The surface covered by the binder was a largely helical face of SCAN domain-containing protein 3-like from Octopus vulgaris, where nonpolar side chains lay among charged ones. The binder was an 84-residue minibinder with two helices. All structures and binding outcomes here were computer predictions, not measurements.

Target sequence: MSLPVNKIRKYNDSYLNYGFYFVIKNGVPHPQCIICQKILCPESMKPSLLSRHQVSNHFETIGKPNDFFKNKKDNIRKIDDSFNFDINFLLSKLSYMISYRIAKAKKPHTIAENLIIPCIKDMFECFPGNKLEHIVRKIPCSNDTVNRRIRDLSENIKEQVIF

Starting binder: GKLSIEAAEAIYDALTQAAKDLKKLARKFERLYRKAVRNNKNGENEGIIILLSYILRLLKKLIEFFEGLAQQFKDYIDAAKAAQ

Backbone model:
Amino acid sequence: MSLPVNKIRKYNDSYLNYGFYFVIKNGVPHPQCIICQKILCPESMKPSLLSRHQVSNHFETIGKPNDFFKNKKDNIRKIDDSFNFDINFLLSKLSYMISYRIAKAKKPHTIAENLIIPCIKDMFECFPGNKLEHIVRKIPCSNDTVNRRIRDLSENIKEQVIF
Amino acid sequence: GKLSIEAAEAIYDALTQAAKDLKKLARKFERLYRKAVRNNKNGENEGIIILLSYILRLLKKLIEFFEGLAQQFKDYIDAAKAAQ
Repeated sequence: MSLPVNKIRKYNDSYLNYGFYFVIKNGVPHPQCIICQKILCPESMKPSLLSRHQVSNHFETIGKPNDFFKNKKDNIRKIDDSFNFDINFLLSKLSYMISYRIAKAKKPHTIAENLIIPCIKDMFECFPGNKLEHIVRKIPCSNDTVNRRIRDLSENIKEQVIF
Repeated sequence: GKLSIEAAEAIYDALTQAAKDLKKLARKFERLYRKAVRNNKNGENEGIIILLSYILRLLKKLIEFFEGLAQQFKDYIDAAKAAQ
């Protein structure tokens, strides 16, 4: 159940001093620990709960200056931005290769248009910058979704070959 | 309707190239991972190591996806050519 808009807690820049930045998931900001990458629920976007996580899990960071946390955040974001750029570029290239080359073969096929291209588009949904927290937090669920799509694609290919 | 051998070969080639490109990308992030581990004397890179571990796991799943799908198209192509 999604939260009503008037109950959505917004990130405050002072939360960095608890070791937190944020990620957007389905339009809702979630606190994310820059020390261990754990994503908390949106209701935890407040000082008492962020402090509790820091005290309980990262006590050695209590009292560190803002620049300590800013540098950690910046290093995390550099890696995240590099990966998101590289993967988006690669998937765009693949989408272009399939869309352009298959369409230009004069008889584009239903499996390319109705299954493969939508599957590639769904992978874009999994890996754009806004979706990294989903992948990190729900790795088993994300893997299950991808595995189910692999199974569905495999069954559709077999059906077209055999029947 | 049915998938032509020419179209299946084009899709197979695209998927195998995507898997190759993903493996190259995985090597890039594996080097970053190893560097972060080497330089983690006081735990200062723990967040980075966790992020890179998830990135590498995701890349492994993507490579398996594209290689698996490419194999399905190869099987289709081989069956269709044998039926000619």

Each candidate carried mutations in the parent, the best binder found up to that point.

The first candidate had asparagine in place of Phe65, whose ring lay against target Cys119 and Met123 from the second helix. In the model, this seemed highly unfavorable to binding. No reliable complex emerged, probably because a small polar amide could not replace the ring on a nonpolar patch.

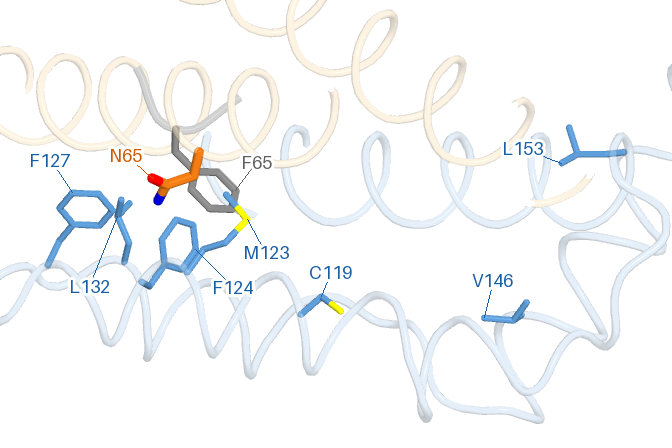
Asparagine (orange) in place of Phe65 (gray), with target residues (blue) including Cys119 and Met123. The close-ups each come from a single predicted structure, whose polar contacts are dashed; only those that persist from model to model count as bonds in the text.

Next came alanine in place of Gly1, valine in place of Ala14 and valine in place of Ile55. Gly1 had grazed target Gln160, Ala14 had grazed target Leu94, Met97 and Ile98, and Ile55 had rested on target Phe83. The set was predicted to be severely detrimental. The binder's placement became uncertain; branching at position 14 may have crowded the interface, but no mutation was isolated.

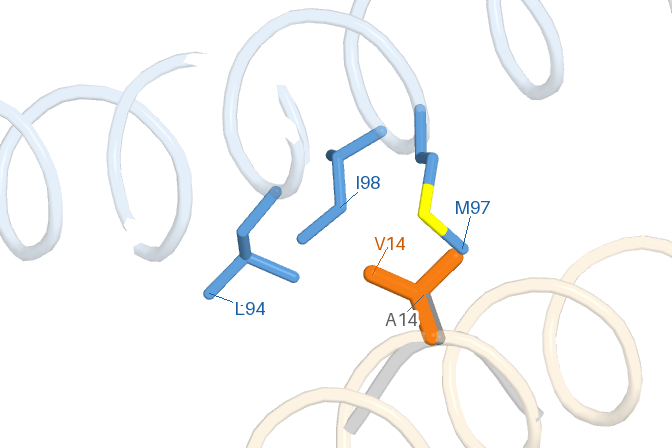
Valine in place of Ala14, overlaid on the parent's pose, with target Leu94, Met97 and Ile98.

Another candidate had arginine in place of Asp21, a first-helix residue that touched target Leu90 and formed a salt bridge with target Lys93. It yielded a far looser predicted binder, with no dependable pose. Reversing the charge presumably turned attraction to the lysine into repulsion.

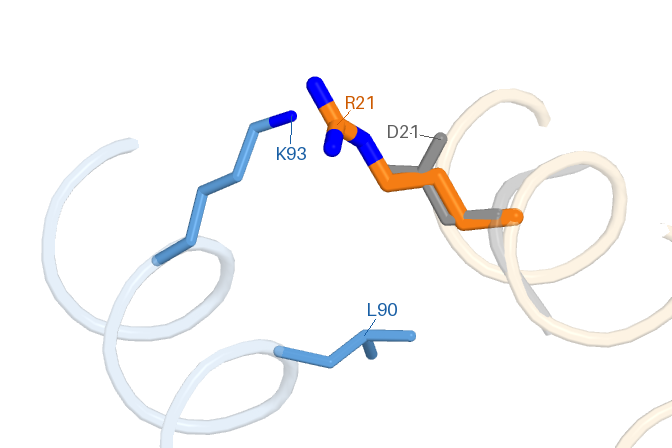
Arginine in place of Asp21, overlaid on the parent's pose, with target Leu90 and Lys93.

Arginine was then put in place of Tyr54, a second-helix residue with no consistent target contact. This was expected to leave the binder better able to bind. The arginine brushed target Gln32, Gln37, Val161 and Phe163, suggesting that a long, flexible hydrogen-bond donor reached partners the ring could not. This candidate became the parent.

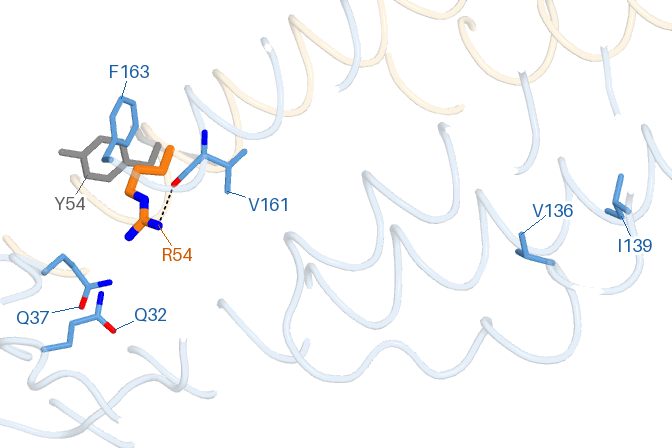
Arginine in place of Tyr54, with target Gln32, Gln37, Val161 and Phe163.

The following candidate combined leucine in place of Ala7, phenylalanine in place of Leu52 and methionine in place of Arg54. Ala7 had skimmed target Ala105, Leu52 had met target Ile79, and Arg54 had made the light contacts just described. Predicted binding was much weaker than the parent's. The model could not settle on a complex, perhaps because of the added bulk or the loss of arginine's polar tip.

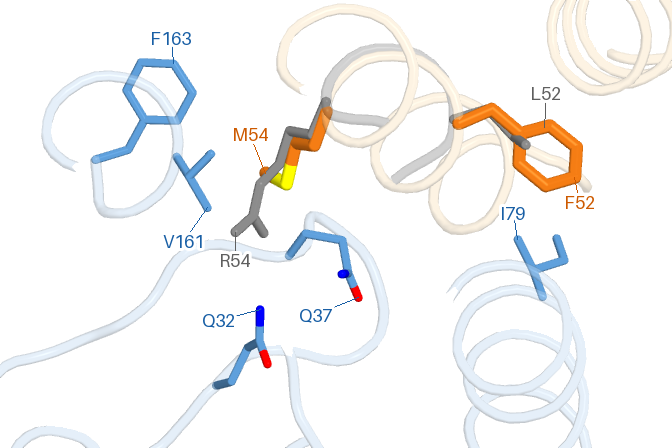
Methionine in place of Arg54 and phenylalanine in place of Leu52, overlaid on the parent's pose, with target Gln37, Ile79 and Phe163.

Tyrosine was tried in place of Lys28, which hydrogen-bonded to target Ser82 and paired with target Asp86 from the first helix. The mutation appeared very unfavorable to predicted binding. No convincing pose remained, plausibly because a neutral ring could not preserve the salt bridge.

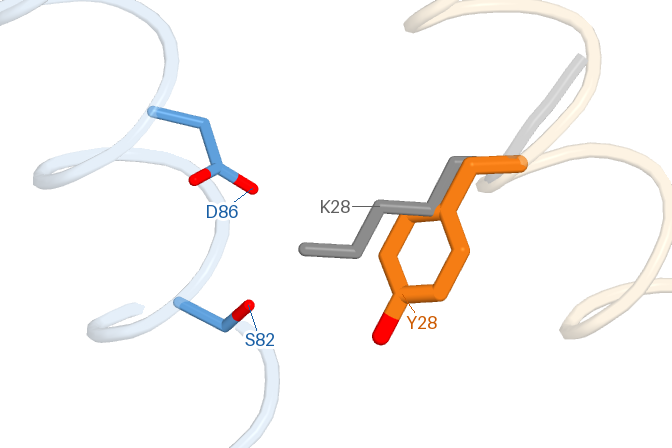
Tyrosine in place of Lys28, overlaid on the parent's pose, with target Ser82 and Asp86.

Then came threonine in place of that same Lys28, phenylalanine in place of Lys61 and tryptophan in place of Phe65. Lys61 had lain against target Gln160, and Phe65 against target Cys119, Met123 and Leu153. Together they were predicted to harm binding greatly. The interface was unresolved; losing the Lys28 salt bridge might have sufficed, so the new rings could not be judged separately.

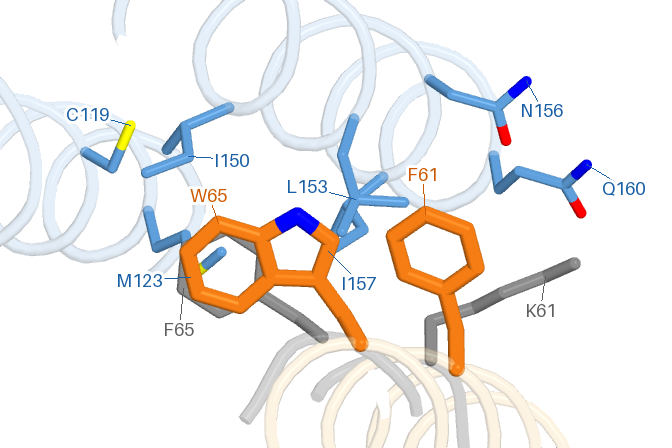
Tryptophan in place of Phe65 and phenylalanine in place of Lys61, overlaid on the parent's pose, with target Met123, Leu153 and Gln160.

Glutamate in place of Leu22, threonine in place of Ile55 and methionine in place of Phe73 altered residues that touched target Leu90, Phe83 and Ile111, respectively. The computed result was a much looser binder, without a trustworthy pose. A charge facing target Leu90 was one plausible cause among these mutations.

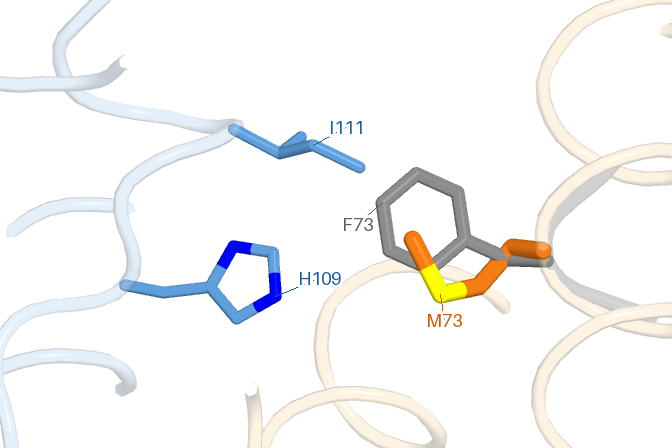
Methionine in place of Phe73, overlaid on the parent's pose, with target His109 and Ile111.

A further candidate paired methionine in place of Leu52, which touched target Ile79, with tryptophan in place of Phe66, which touched target Leu94. It was expected to be far less able to bind. The model found no secure arrangement. Both side chains remained hydrophobic, so size or shape may have been at fault.

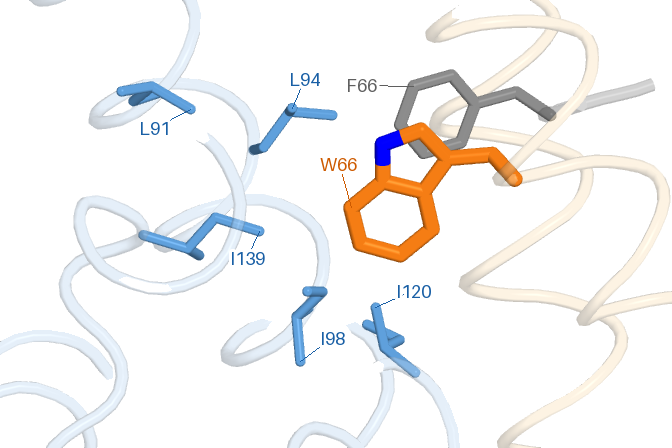
Tryptophan in place of Phe66, with target Leu94, Ile98 and Ile120.

Lysine in place of Leu3, glutamate in place of Ala7 and asparagine in place of Leu22 came next. Leu3, in the amino-terminal loop, had leaned on target His109, while Ala7 had skimmed target Ala105 and Leu22 had met target Leu90. The modelled association was far weaker than the parent's. Its geometry was uncertain, possibly because polar groups had replaced nonpolar contacts.

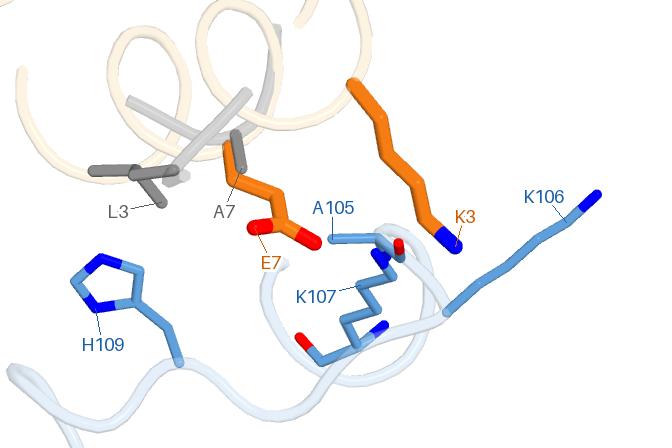
Glutamate in place of Ala7 and lysine in place of Leu3, overlaid on the parent's pose, with target Ala105 and His109.

Alanine in place of Lys28, the partner of target Ser82 and Asp86, was combined with asparagine in place of Gln72, which only grazed target Arg149. The pair seemed strongly unfavorable in the prediction. No reliable pose was found, as with every replacement of Lys28, which pointed toward the lost charge without clearing the asparagine.

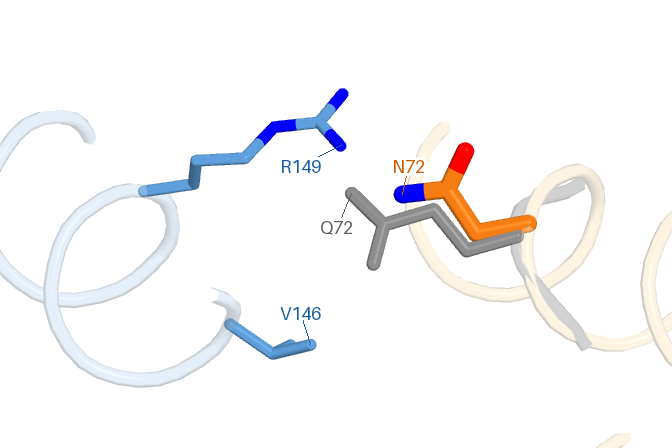
Asparagine in place of Gln72, overlaid on the parent's pose, with target Val146 and Arg149.

Threonine was put in place of Arg54, which lightly touched target Gln32, Gln37, Val161 and Phe163. This was predicted to be detrimental to binding. Threonine kept no regular contact with the target and was probably too short to span the gap.

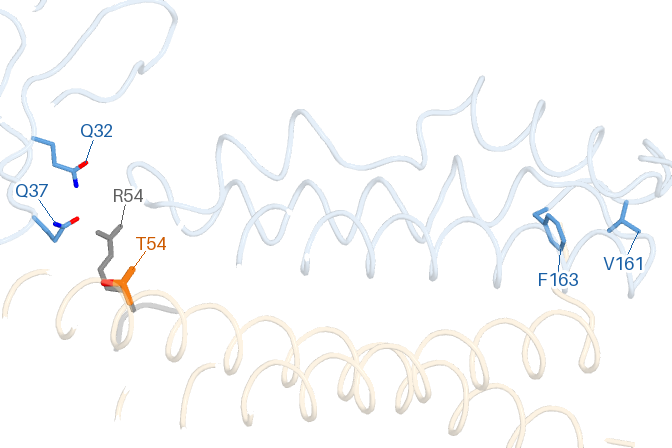
Threonine in place of Arg54, with target Gln32, Gln37, Val161 and Phe163.

The next candidate had lysine in place of Ile55 and phenylalanine in place of Leu58. Both original residues touched target Phe83, and Leu58 also reached target Phe127 and Val161. The pair yielded a tighter predicted binder. Lys55 stayed against target Phe83 and added a salt bridge to target Asp80, while Phe58 met target Phe83, Ile157 and Gln160. Lysine's hydrocarbon stem and charged tip apparently suited this mixed surface, although the new ring may have contributed as much. Binder Lys28 lost its hydrogen bond to target Ser82, suggesting that this bond was dispensable. Both mutations passed into the new parent.

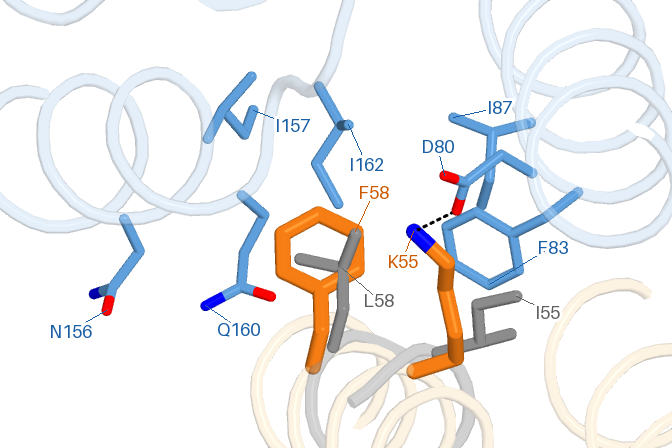
Phenylalanine in place of Leu58 and lysine in place of Ile55, with target Asp80, Phe83, Ile157 and Gln160.

Glutamate in place of Asp13, valine in place of Ile50 and lysine in place of Arg54 followed. Asp13 had brushed target Arg101, Ile50 had touched target Cys36 and Gln37, and Arg54 had by now formed a hydrogen bond to the target Gln37 backbone. The candidate was expected to bind about as well as the parent. Glu13 formed a salt bridge with target Arg101, but Val50 kept only target Gln37, which Lys54 merely grazed. Gains and losses may have cancelled, and the parent was retained.

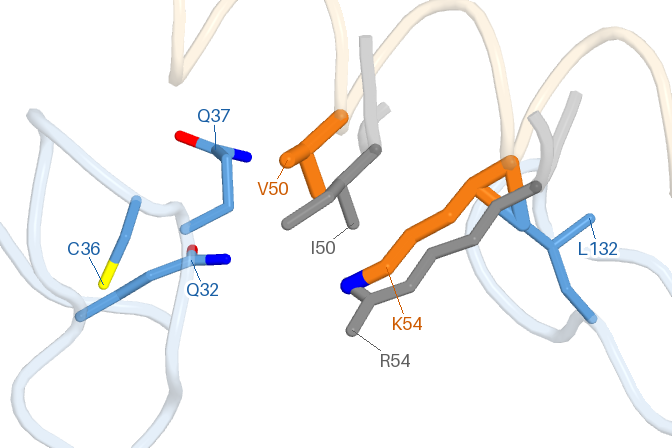
Valine in place of Ile50 and lysine in place of Arg54, with target Cys36 and Gln37.

Phenylalanine was then put in place of both Leu22, which touched target Leu90, and Leu25, which touched target Asp86, Ile87 and Leu90. Predicted binding was weaker than the parent's. Phe22 additionally reached target Ile87 and Leu91, and Phe25 target Phe83, so lost contacts did not explain the result. The binder shifted, however, hinting that the rings fitted only by displacing it.

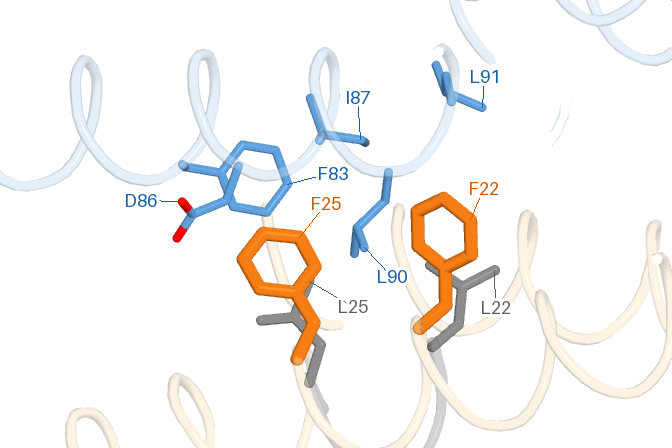
Phenylalanine in place of Leu22 and Leu25, with target Phe83, Ile87, Leu90 and Leu91.

Another candidate had proline in place of Phe29, which rested on target Phe83 from the first helix. In the model, this seemed highly unfavorable to binding. Proline made no lasting target contact, and binder Lys28 lost its salt bridge to target Asp86. Lacking a backbone amide hydrogen, proline probably disturbed the helix besides removing the ring.

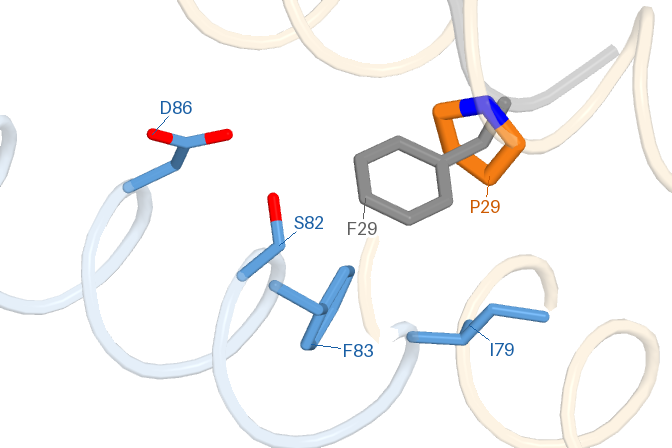
Proline in place of Phe29, with target Ser82, Phe83 and Asp86.

Tyrosine in place of Phe29 was combined with lysine in place of Glu44 and valine in place of Ile50. Phe29 had touched target Phe83, Glu44 had made a backbone hydrogen bond with target Lys72, and Ile50 had met target Cys36 and Gln37. The set was predicted to benefit binding. Tyr29 kept the ring contact and added hydrogen bonds to target Ser82 and Asp86 and to the backbone of target Ser82 and Phe83. Lys44 preserved the backbone bond, and Val50 touched only target Gln37. The new hydroxyl offered a plausible explanation, but it was never tested alone. All three mutations were kept.

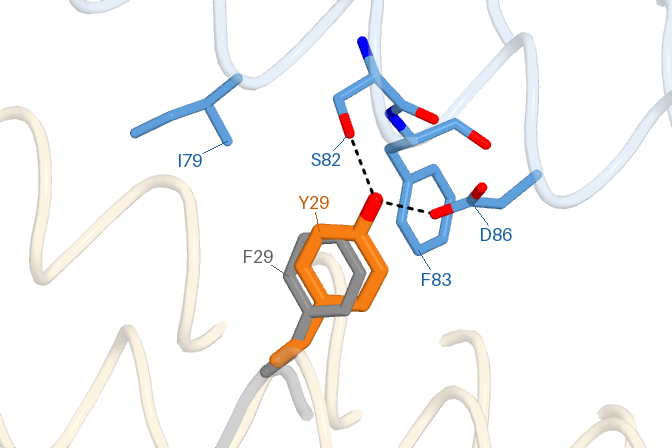
Tyrosine in place of Phe29, with target Ser82, Phe83 and Asp86.

That candidate was the best overall, with a confidently modelled interface and far better predicted binding than the starting design. It carried Tyr29, Lys44, Val50, Arg54, Lys55 and Phe58.

Final binder: GKLSIEAAEAIYDALTQAAKDLKKLARKYERLYRKAVRNNKNGKNEGIIVLLSRKLRFLKKLIEFFEGLAQQFKDYIDAAKAAQ

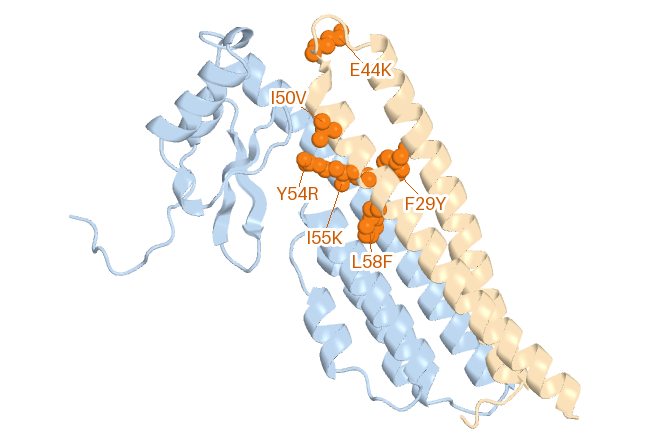
The final complex, with the target pale blue, the binder pale orange and the mutated side chains as orange spheres.

Overall, the predictions favored a well-fitted hydrophobic center with complementary polar groups around it. Binder Phe65 covered target Met123 and Leu153, Phe66 met target Leu94, and Leu22 met target Leu90. Target Phe83 was surrounded by binder Tyr29, Lys55, Phe58 and Leu59. Among the polar positions, the predictions favored an acid at 21 for target Lys93, lysine at 28 for target Asp86, and a long donor such as arginine at 54 for target Gln37. Lysine at 55 and tyrosine at 29, each introduced alongside other mutations, combined nonpolar contact with polar bonds.

The predictions disfavored reversing the charge at 21, removing it at 28, a small polar residue at 65, a short one at 54 and proline at 29. They also disfavored paired aromatic rings at 22 and 25, even though these touched more of the target.